# Reshaping a minibinder for an F420-dependent oxidoreductase

Our target was a PPOX class F420-dependent oxidoreductase from Dactylosporangium, or possibly one domain of it: MSTLDILGRRKQVSLTTFRKDGRPVATPVWHAIDGGQVLIVTEPGSGKVKRLRNSGRVVLAPCDIRGRVPAGAPTFEGTARLVEDPEGVARVRAAIARRYVSARFGYFVNRLLRRTNDSIGIVVTL

We began with this 88-residue minibinder: PSIEQVIKMGMYNKEGLEIAKDDVIEKADERLAEAEAAGEKGKDRKKELEDVREPTLNSYDIAVAEDDELEIYYLIHSMYYVYIYLNQ

The predicted pose of the binder on its target:
């Protein structure tokens, strides 16, 4: 069972990013597997984006809804890049919307309320 | 019970989602009837309101089938935003 198969079977994965001092920060994220890579969408002002601008090092692990990683669960080191161009962000958002009904509904809500969707993509290569 | 009660009580489960979905649909149907009664003046509002029902019901059906607590949490809050918008 490949790394991507393991991560793809989970509704959420734990994304670890690193502070300047090397301390890890793990958060649960929605993700999609596409083109052999892990796609994530997040808020531009989030702490994970700030940390990724400093270092692209990431660790992914399967997790539960609260972000807890099961004892003995595999972890996967990788490199993340930020996707900020409109076309790239749209592709990542589309991949997420295909997996998560609440993301798809949220995009509908933003259209109805005439609000913008400020998003940054994260593409992880393992 | 109402969608406000669902959020106040923290009912982030399928029962709470059903209540949220029902409130959105009921309010949307009410506002649609008002727009239809307004004739030509309500035409743009009618079109907007007709677009609420299907995404709400489809999202509810998928989320219930998947039974994912986090998706249900976000859906309830998103439906609350729609509900507030419809009450304007």

The site combined a helical stretch of the target, bearing hydrophobic Val101, Phe105, Phe108, Val109, Leu112 and Leu113 alongside Ser102 and Arg104, with loops carrying Lys11, Gln12, Trp30, Ile65, Tyr100 and Arg115. The binder faced it with its third and fourth helices.

Every structure and outcome here was computed, and none was checked by experiment. In each round, a script made one or more swaps in the current lead, the best binder so far.

## Round 1: Tryptophan in place of Ile62

On the binder's third helix, Ile62 rested against the target's Val101. Swapping in tryptophan left predicted affinity about the same. The larger ring reached target residues Arg98 through Val101 as well as Arg104, but the extra contact brought no clear benefit, and isoleucine stayed.

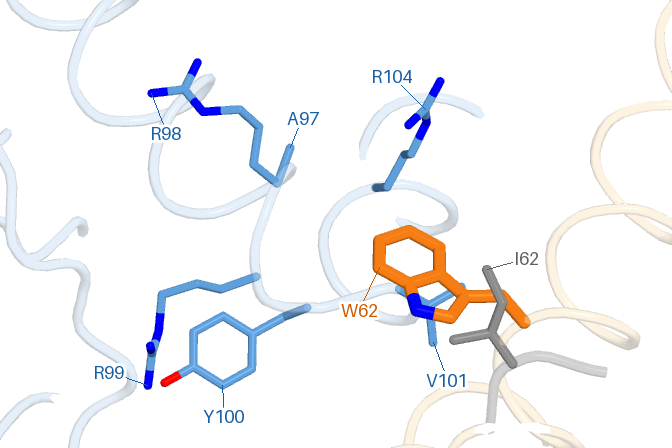
Tryptophan (orange) in place of Ile62 (gray), with target residues including Arg98, Val101 and Arg104 in blue. These views use one predicted model apiece and draw its polar contacts as dashes; the text goes by what most predictions agree on, which may be fewer bonds.

## Round 2: Histidine in place of Pro55, glutamate in place of Leu70, leucine in place of Tyr85

Before these swaps, Pro55 touched the target's Phe105 and Phe108, Leu70 its Gln12, and Tyr85 its Leu112 and Leu113. No real shift in affinity was expected, and the trio was dropped. Histidine kept both phenylalanines, glutamate hydrogen-bonded to Gln12 and met the target's Ile65, and leucine held only Leu113. Gains and losses may have cancelled.

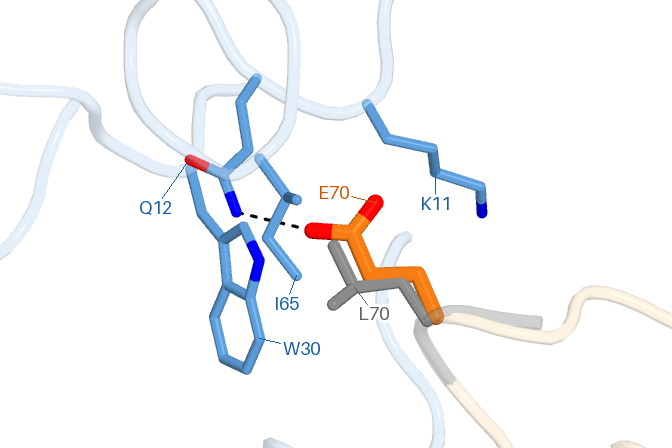
Glutamate in place of Leu70 near the target's Gln12 and Ile65, with the old binder overlaid on the new pose.

## Round 3: Methionine in place of Leu75

Leu75, on the binder's fourth helix, sat against the target's Ser102 and Phe105. With methionine there, modelled affinity held steady, so the lead stood. The flexible chain kept both partners and added the target's Val101, apparently doing much the same job.

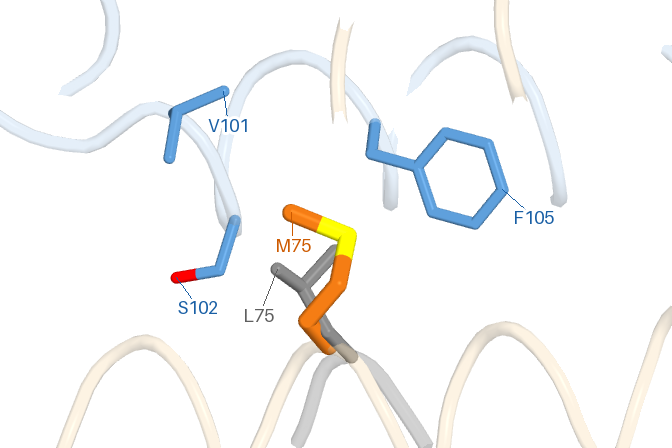
Methionine in place of Leu75, beside the target's Val101, Ser102 and Phe105.

## Round 4: Valine in place of Thr56, aspartates in place of Leu70 and Glu71

Thr56 only grazed the target's Phe105, and Leu70 touched its Gln12. Glu71 formed a salt bridge with the target's Lys11, leaned on Tyr100, and hydrogen-bonded to the Ser102 side chain and the backbone of Val101 and Ser102.

Together, the swaps were expected to reduce affinity. Valine settled against Phe105 and Asp70 against the target's Ile65, while Asp71 kept the salt bridge but lost the backbone bonds. The shorter acid was a plausible cause, though this round could not isolate it.

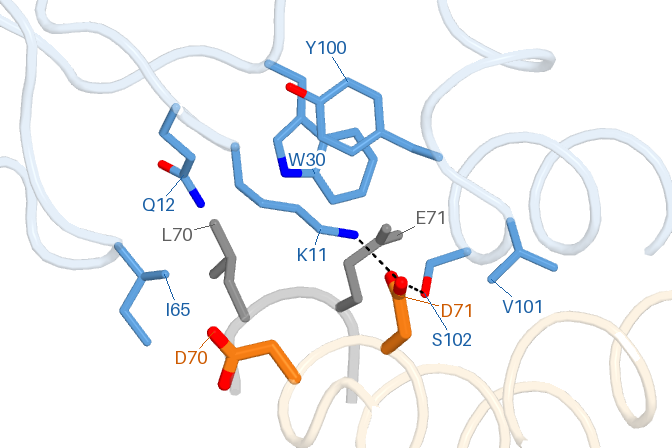
Aspartates in place of Leu70 and Glu71, near the target's Lys11, Ile65, Val101 and Ser102.

## Round 5: Aspartate in place of Leu70

This time Leu70, the neighbor of the target's Gln12, changed alone. Predicted affinity hardly moved, and leucine stayed. Aspartate again met the target's Ile65, and its tolerance here suggested that the previous loss involved the swaps at binder positions 56 or 71.

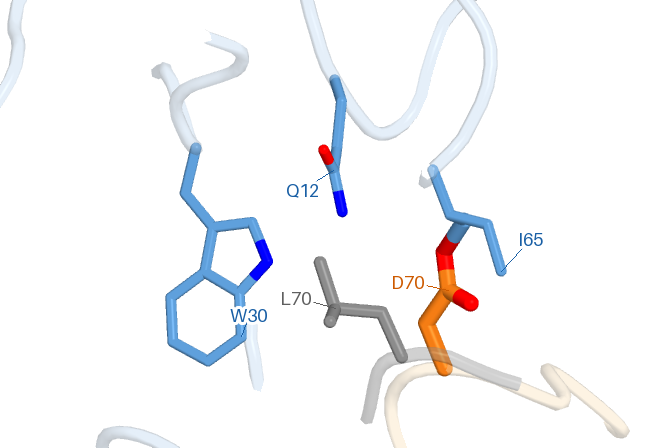
Aspartate in place of Leu70, with the target's Gln12, Trp30 and Ile65.

## Round 6: Leucine in place of Tyr85

Near the end of the binder's fourth helix, Tyr85 lay across the target's Leu112 and Leu113. On its own, leucine was expected to reduce affinity. It reached only Leu113, and the binder's Glu48 and Val82 also lost Leu112. Uncovering that residue may have been costly, although the same swap had been tolerated within round 2's combination.

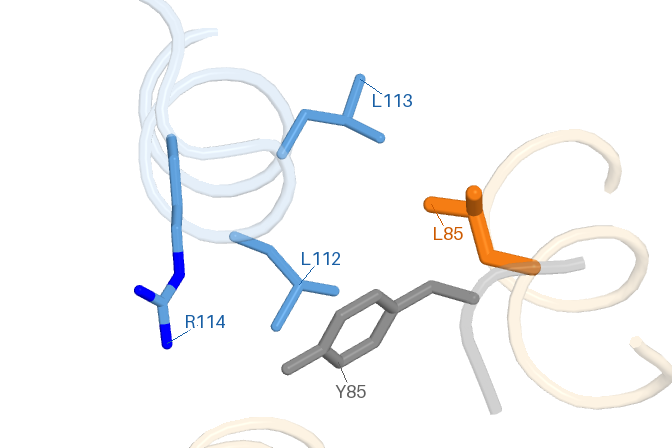
Leucine in place of Tyr85, beside the target's Leu112 and Leu113.

## Round 7: Leucine in place of Met79

Met79 was among the binder residues surrounding the target's Phe105. Leucine made little difference to computed affinity and was not kept. It touched the same ring, suggesting that either hydrophobic chain could serve.

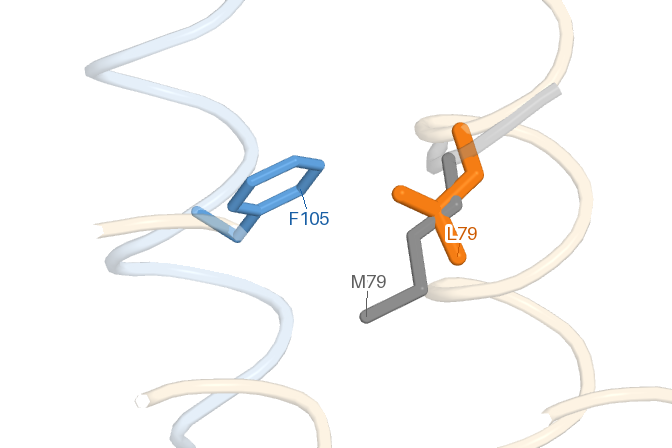
Leucine in place of Met79, next to the target's Phe105.

## Round 8: Isoleucines in place of Glu48 and Glu69, serine in place of Pro55

Glu48 touched the target's Leu112 and paired with its Arg114, Pro55 met its Phe105 and Phe108, and Glu69 lay against its Ile65. A large reduction in affinity was predicted. The variant could not be placed reliably on the target, leaving no contacts to tell us which swap mattered.

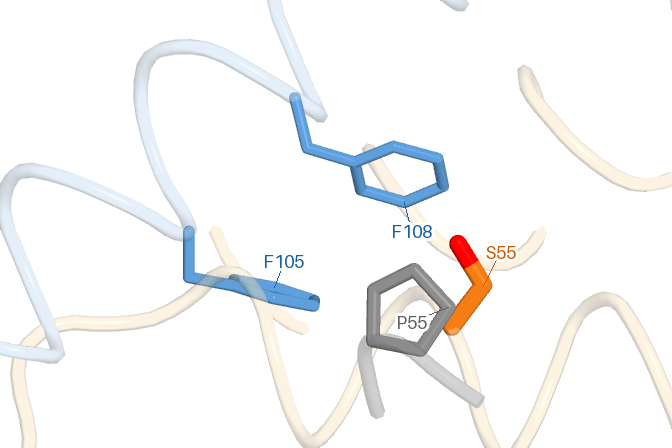
Serine in place of Pro55 near the target's Phe105 and Phe108, with the variant overlaid on the earlier pose.

## Round 9: Isoleucine in place of Ser59

Small Ser59, on the binder's third helix, sat against the target's Phe105. Isoleucine there was expected to reduce affinity. It added the target's Val101, but the binder's Pro55 lost Phe105 and its Glu48 lost the target's Leu112. The branched chain may have crowded a snug spot.

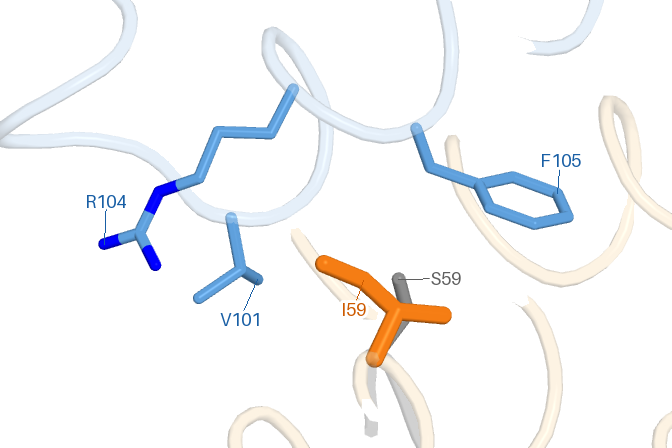
Isoleucine in place of Ser59, among the target's Val101, Arg104 and Phe105.

## Round 10: Arginines in place of Glu66 and Glu69, lysine in place of Met79

Glu66 formed a salt bridge with the target's Lys11, while Glu69 touched its Ile65 and Met79 its Phe105. Expected affinity fell sharply, and no trustworthy binding arrangement emerged. Added positive charge may have suited this lysine- and arginine-bearing site poorly, but no single swap could be blamed.

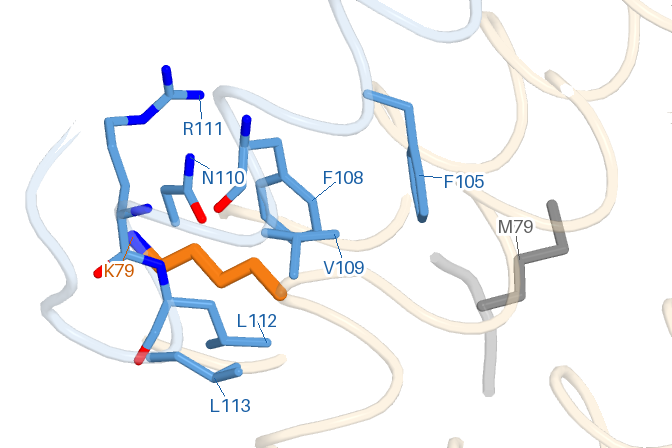
Lysine in place of Met79 near the target's Phe105 and Val109, with the variant overlaid on the earlier pose.

## Round 11: Isoleucine in place of Glu69

Glu69, at the start of the binder's fourth helix, touched just the target's Ile65. This swap alone was expected to reduce affinity greatly, and the binder's placement was again uncertain. It could therefore have accounted for round 8. That modest contact does not explain the loss; perhaps glutamate stabilized the helix start, where negative charge is often favorable.

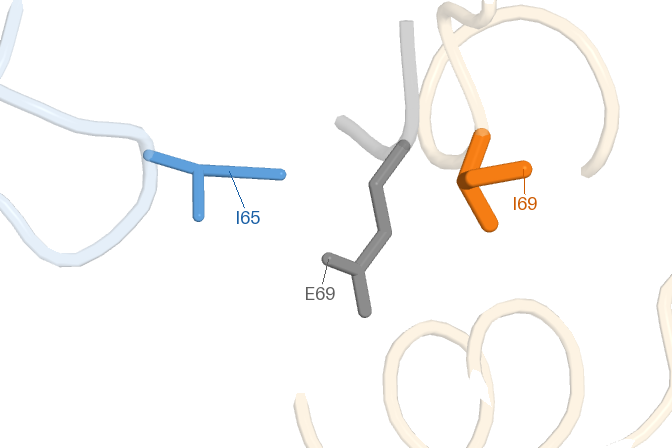
Isoleucine in place of Glu69 near the target's Ile65, with the variant overlaid on the earlier pose.

## Round 12: Methionine in place of Pro55

Within the binder's third helix, Pro55 faced the target's Phe105 and Phe108. Methionine was expected to enhance affinity, and this variant became the current lead. Both rings stayed in contact, and the binder's Asp51 now reached Phe108. Removing proline may have steadied the helix, but histidine had brought no gain in round 2's combination, so methionine's pliable, hydrophobic chain probably mattered too.

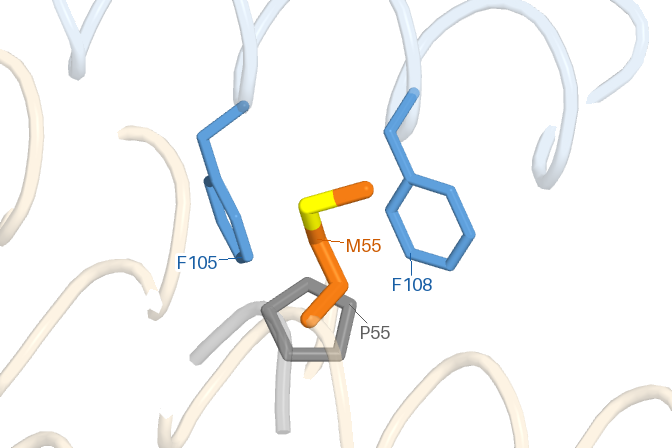
Methionine in place of Pro55, facing the target's Phe105 and Phe108.

## Round 13: Tryptophan in place of Ile62

With Met55 on board, Ile62 still touched only the target's Val101. Here tryptophan was predicted to enhance affinity, and it was carried forward. It covered the target's Arg98 through Val101 and Arg104, just as in round 1, so those contacts do not explain the difference. Possibly Met55, two turns away, positioned the helix to make better use of the ring.

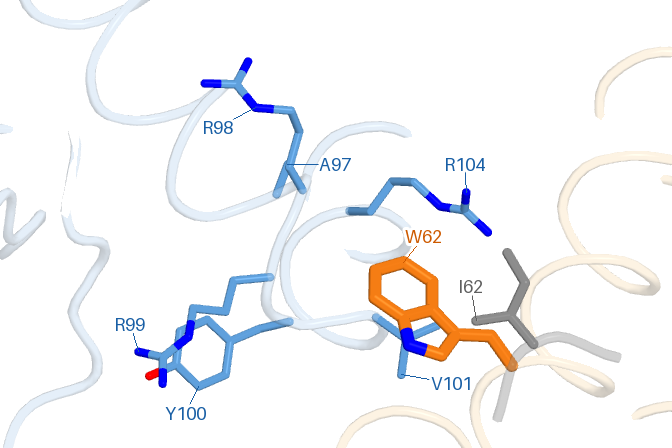
Tryptophan in place of Ile62, with the target's Arg98 through Val101 and Arg104.

## Round 14: Aspartate in place of Glu71

The binder's Glu71 tied together the target's Lys11, Tyr100, Val101 and Ser102. Shortening it by one carbon brought a steep reduction in expected affinity. Aspartate kept the salt bridge and the bond to Ser102's side chain, but lost Tyr100 and the backbone hydrogen bonds. Because the charge was unchanged, reach seemed to be what counted.

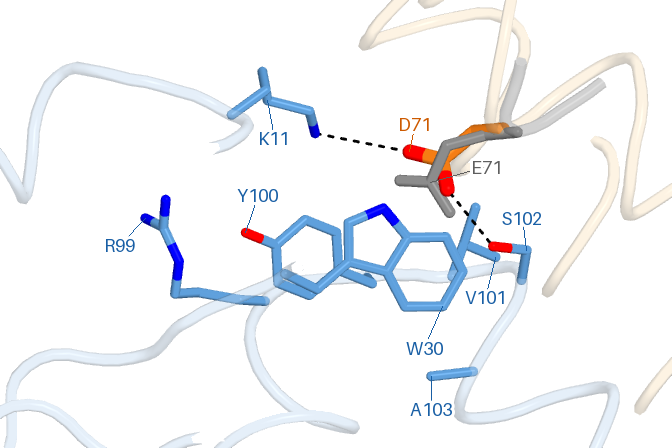
Aspartate in place of Glu71, near the target's Lys11, Tyr100, Val101 and Ser102.

## Round 15: Asparagine in place of Ser78

Ser78, midway along the binder's fourth helix, lay against the target's Phe105. Asparagine was expected to reduce affinity substantially. It added the target's Val109, yet the binder's Trp62 lost the target's Arg98, Arg99 and Tyr100. Extra bulk here may have shifted the binder on the site.

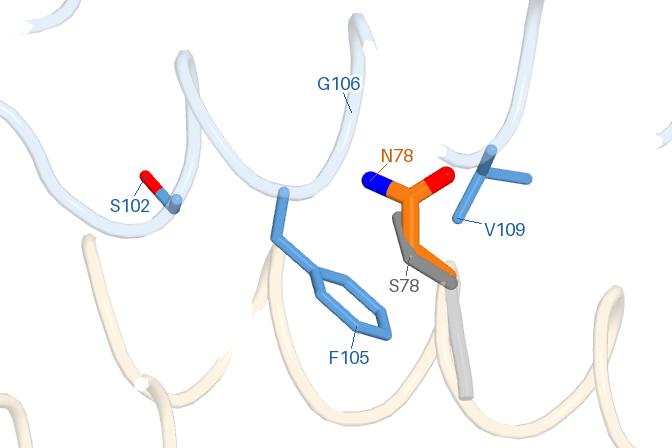
Asparagine in place of Ser78, beside the target's Phe105, Gly106 and Val109.

## Round 16: Isoleucine in place of Val52, glutamate in place of Asn58, aspartate in place of Tyr81

Val52 rested on the target's Phe108 and Leu112. Asn58 merely brushed its Arg104, and Tyr81 skimmed its Val109, Leu113 and Arg115.

The prediction was for enhanced affinity, and all three swaps entered the current lead. Isoleucine kept valine's partners, while Glu58 and Asp81 formed salt bridges with the target's Arg104 and Arg115, respectively. Charge pairing and fuller hydrophobic packing were both plausible contributors, but none of these swaps was tested alone.

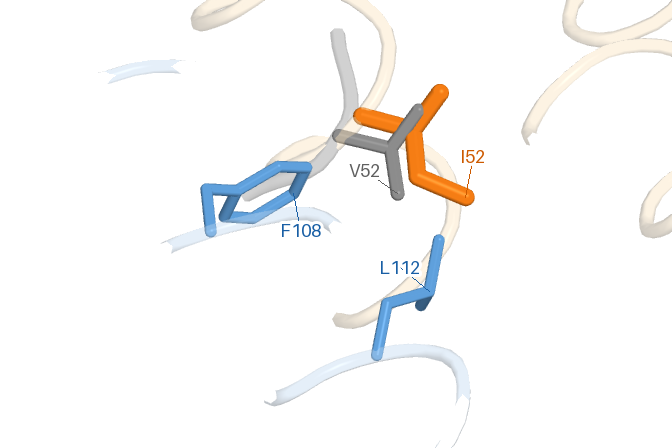
Isoleucine in place of Val52, against the target's Phe108 and Leu112.

## Round 17: Phenylalanine in place of Tyr85

The binder's Tyr85 still spanned the target's Leu112 and Leu113. Removing its hydroxyl left modelled affinity essentially unchanged, and tyrosine remained. Phenylalanine held both partners, as leucine had not, suggesting that the ring was the useful part.

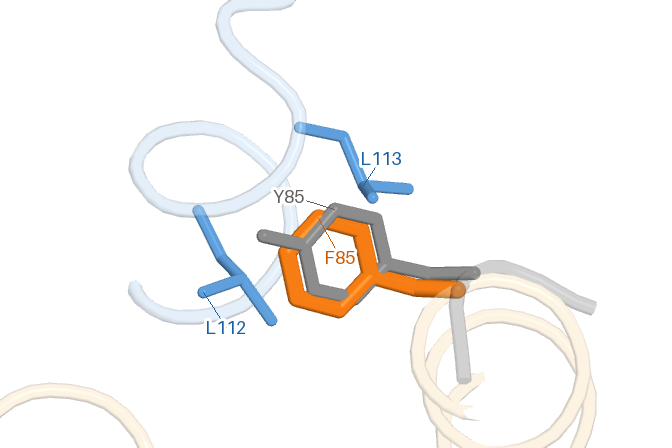
Phenylalanine in place of Tyr85, beside the target's Leu112 and Leu113.

## Round 18: Valine in place of Leu75

In the current lead, Leu75 touched the target's Phe105. Valine was expected to reduce affinity severely. It met the target's Ser102 instead, and the binder's Met55 and Glu58 both lost the target's Arg104. Valine was probably too short to support the packing around Phe105.

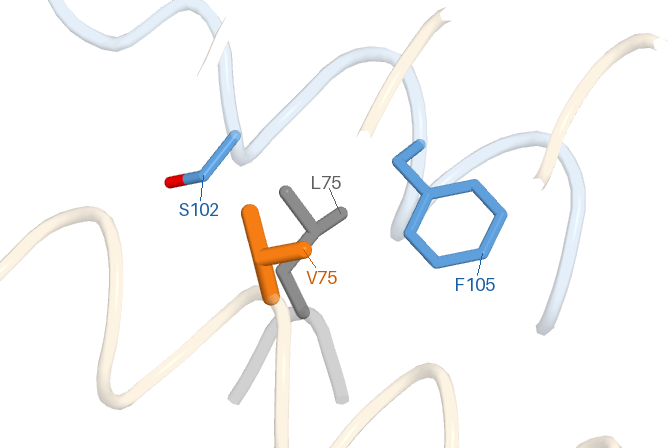
Valine in place of Leu75, near the target's Ser102 and Phe105.

## Round 19: Phenylalanine in place of Leu75

The same leucine, against the target's Phe105, then gave way to an aromatic ring. Predicted affinity dropped far below the lead's. Phenylalanine touched the target's Val101, Ser102 and Phe105, but the binder's Asp51 lost the target's Phe108, and Met55 and Glu58 again parted from its Arg104. Methionine had reached the same partners harmlessly in the starting design, so rigid bulk was the likely problem.

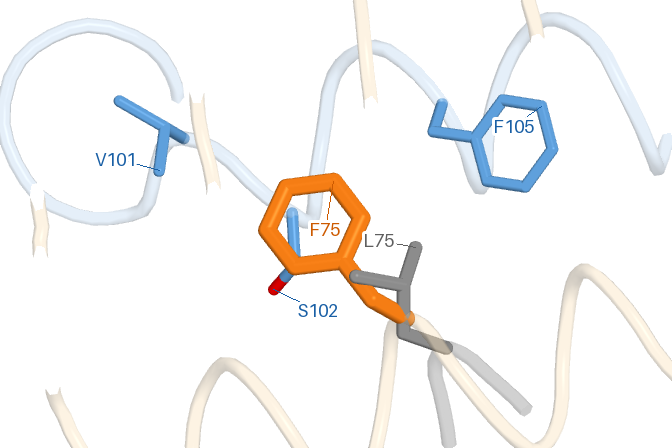
Phenylalanine in place of Leu75, among the target's Val101, Ser102 and Phe105.

## The design with Ile52, Met55, Glu58, Trp62 and Asp81

The overall best came from round 16, with a confidently modelled interface and greatly enhanced predicted affinity over the start: PSIEQVIKMGMYNKEGLEIAKDDVIEKADERLAEAEAAGEKGKDRKKELEDIREMTLESYDWAVAEDDELEIYYLIHSMYDVYIYLNQ

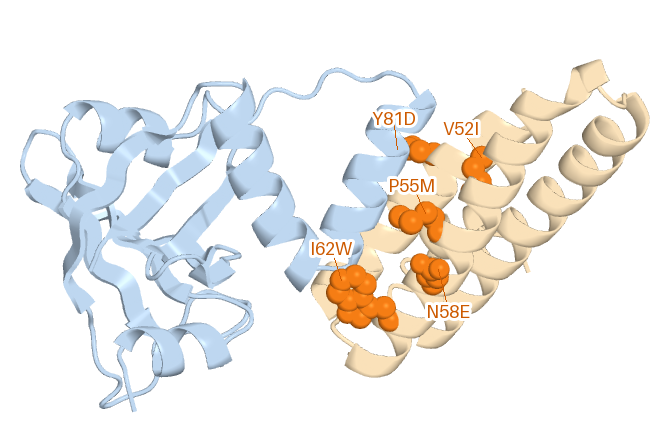
The whole complex, with the target pale blue, the binder pale orange and side chains changed from the start as orange spheres.

So what did this target want? The predictions favored hydrophobic cover along its helix, from Phe105 to Leu113. On the binder, that meant methionine at 55, leucine or methionine at 75 and 79, and an aromatic ring at 85, with small serines at 59 and 78. Tryptophan at 62 helped once Met55 was present.

Among polar binder residues, they favored glutamate at 71, long enough to reach the target's backbone, and keeping glutamate at 69, while position 70 was forgiving. Acids at 58 and 81, facing target arginines, were favored as a package with isoleucine at 52.

The predictions argued against shortening the acid at 71, putting isoleucine at 69, enlarging either serine, using valine or phenylalanine at 75, or adding positive charges at 66, 69 and 79 together.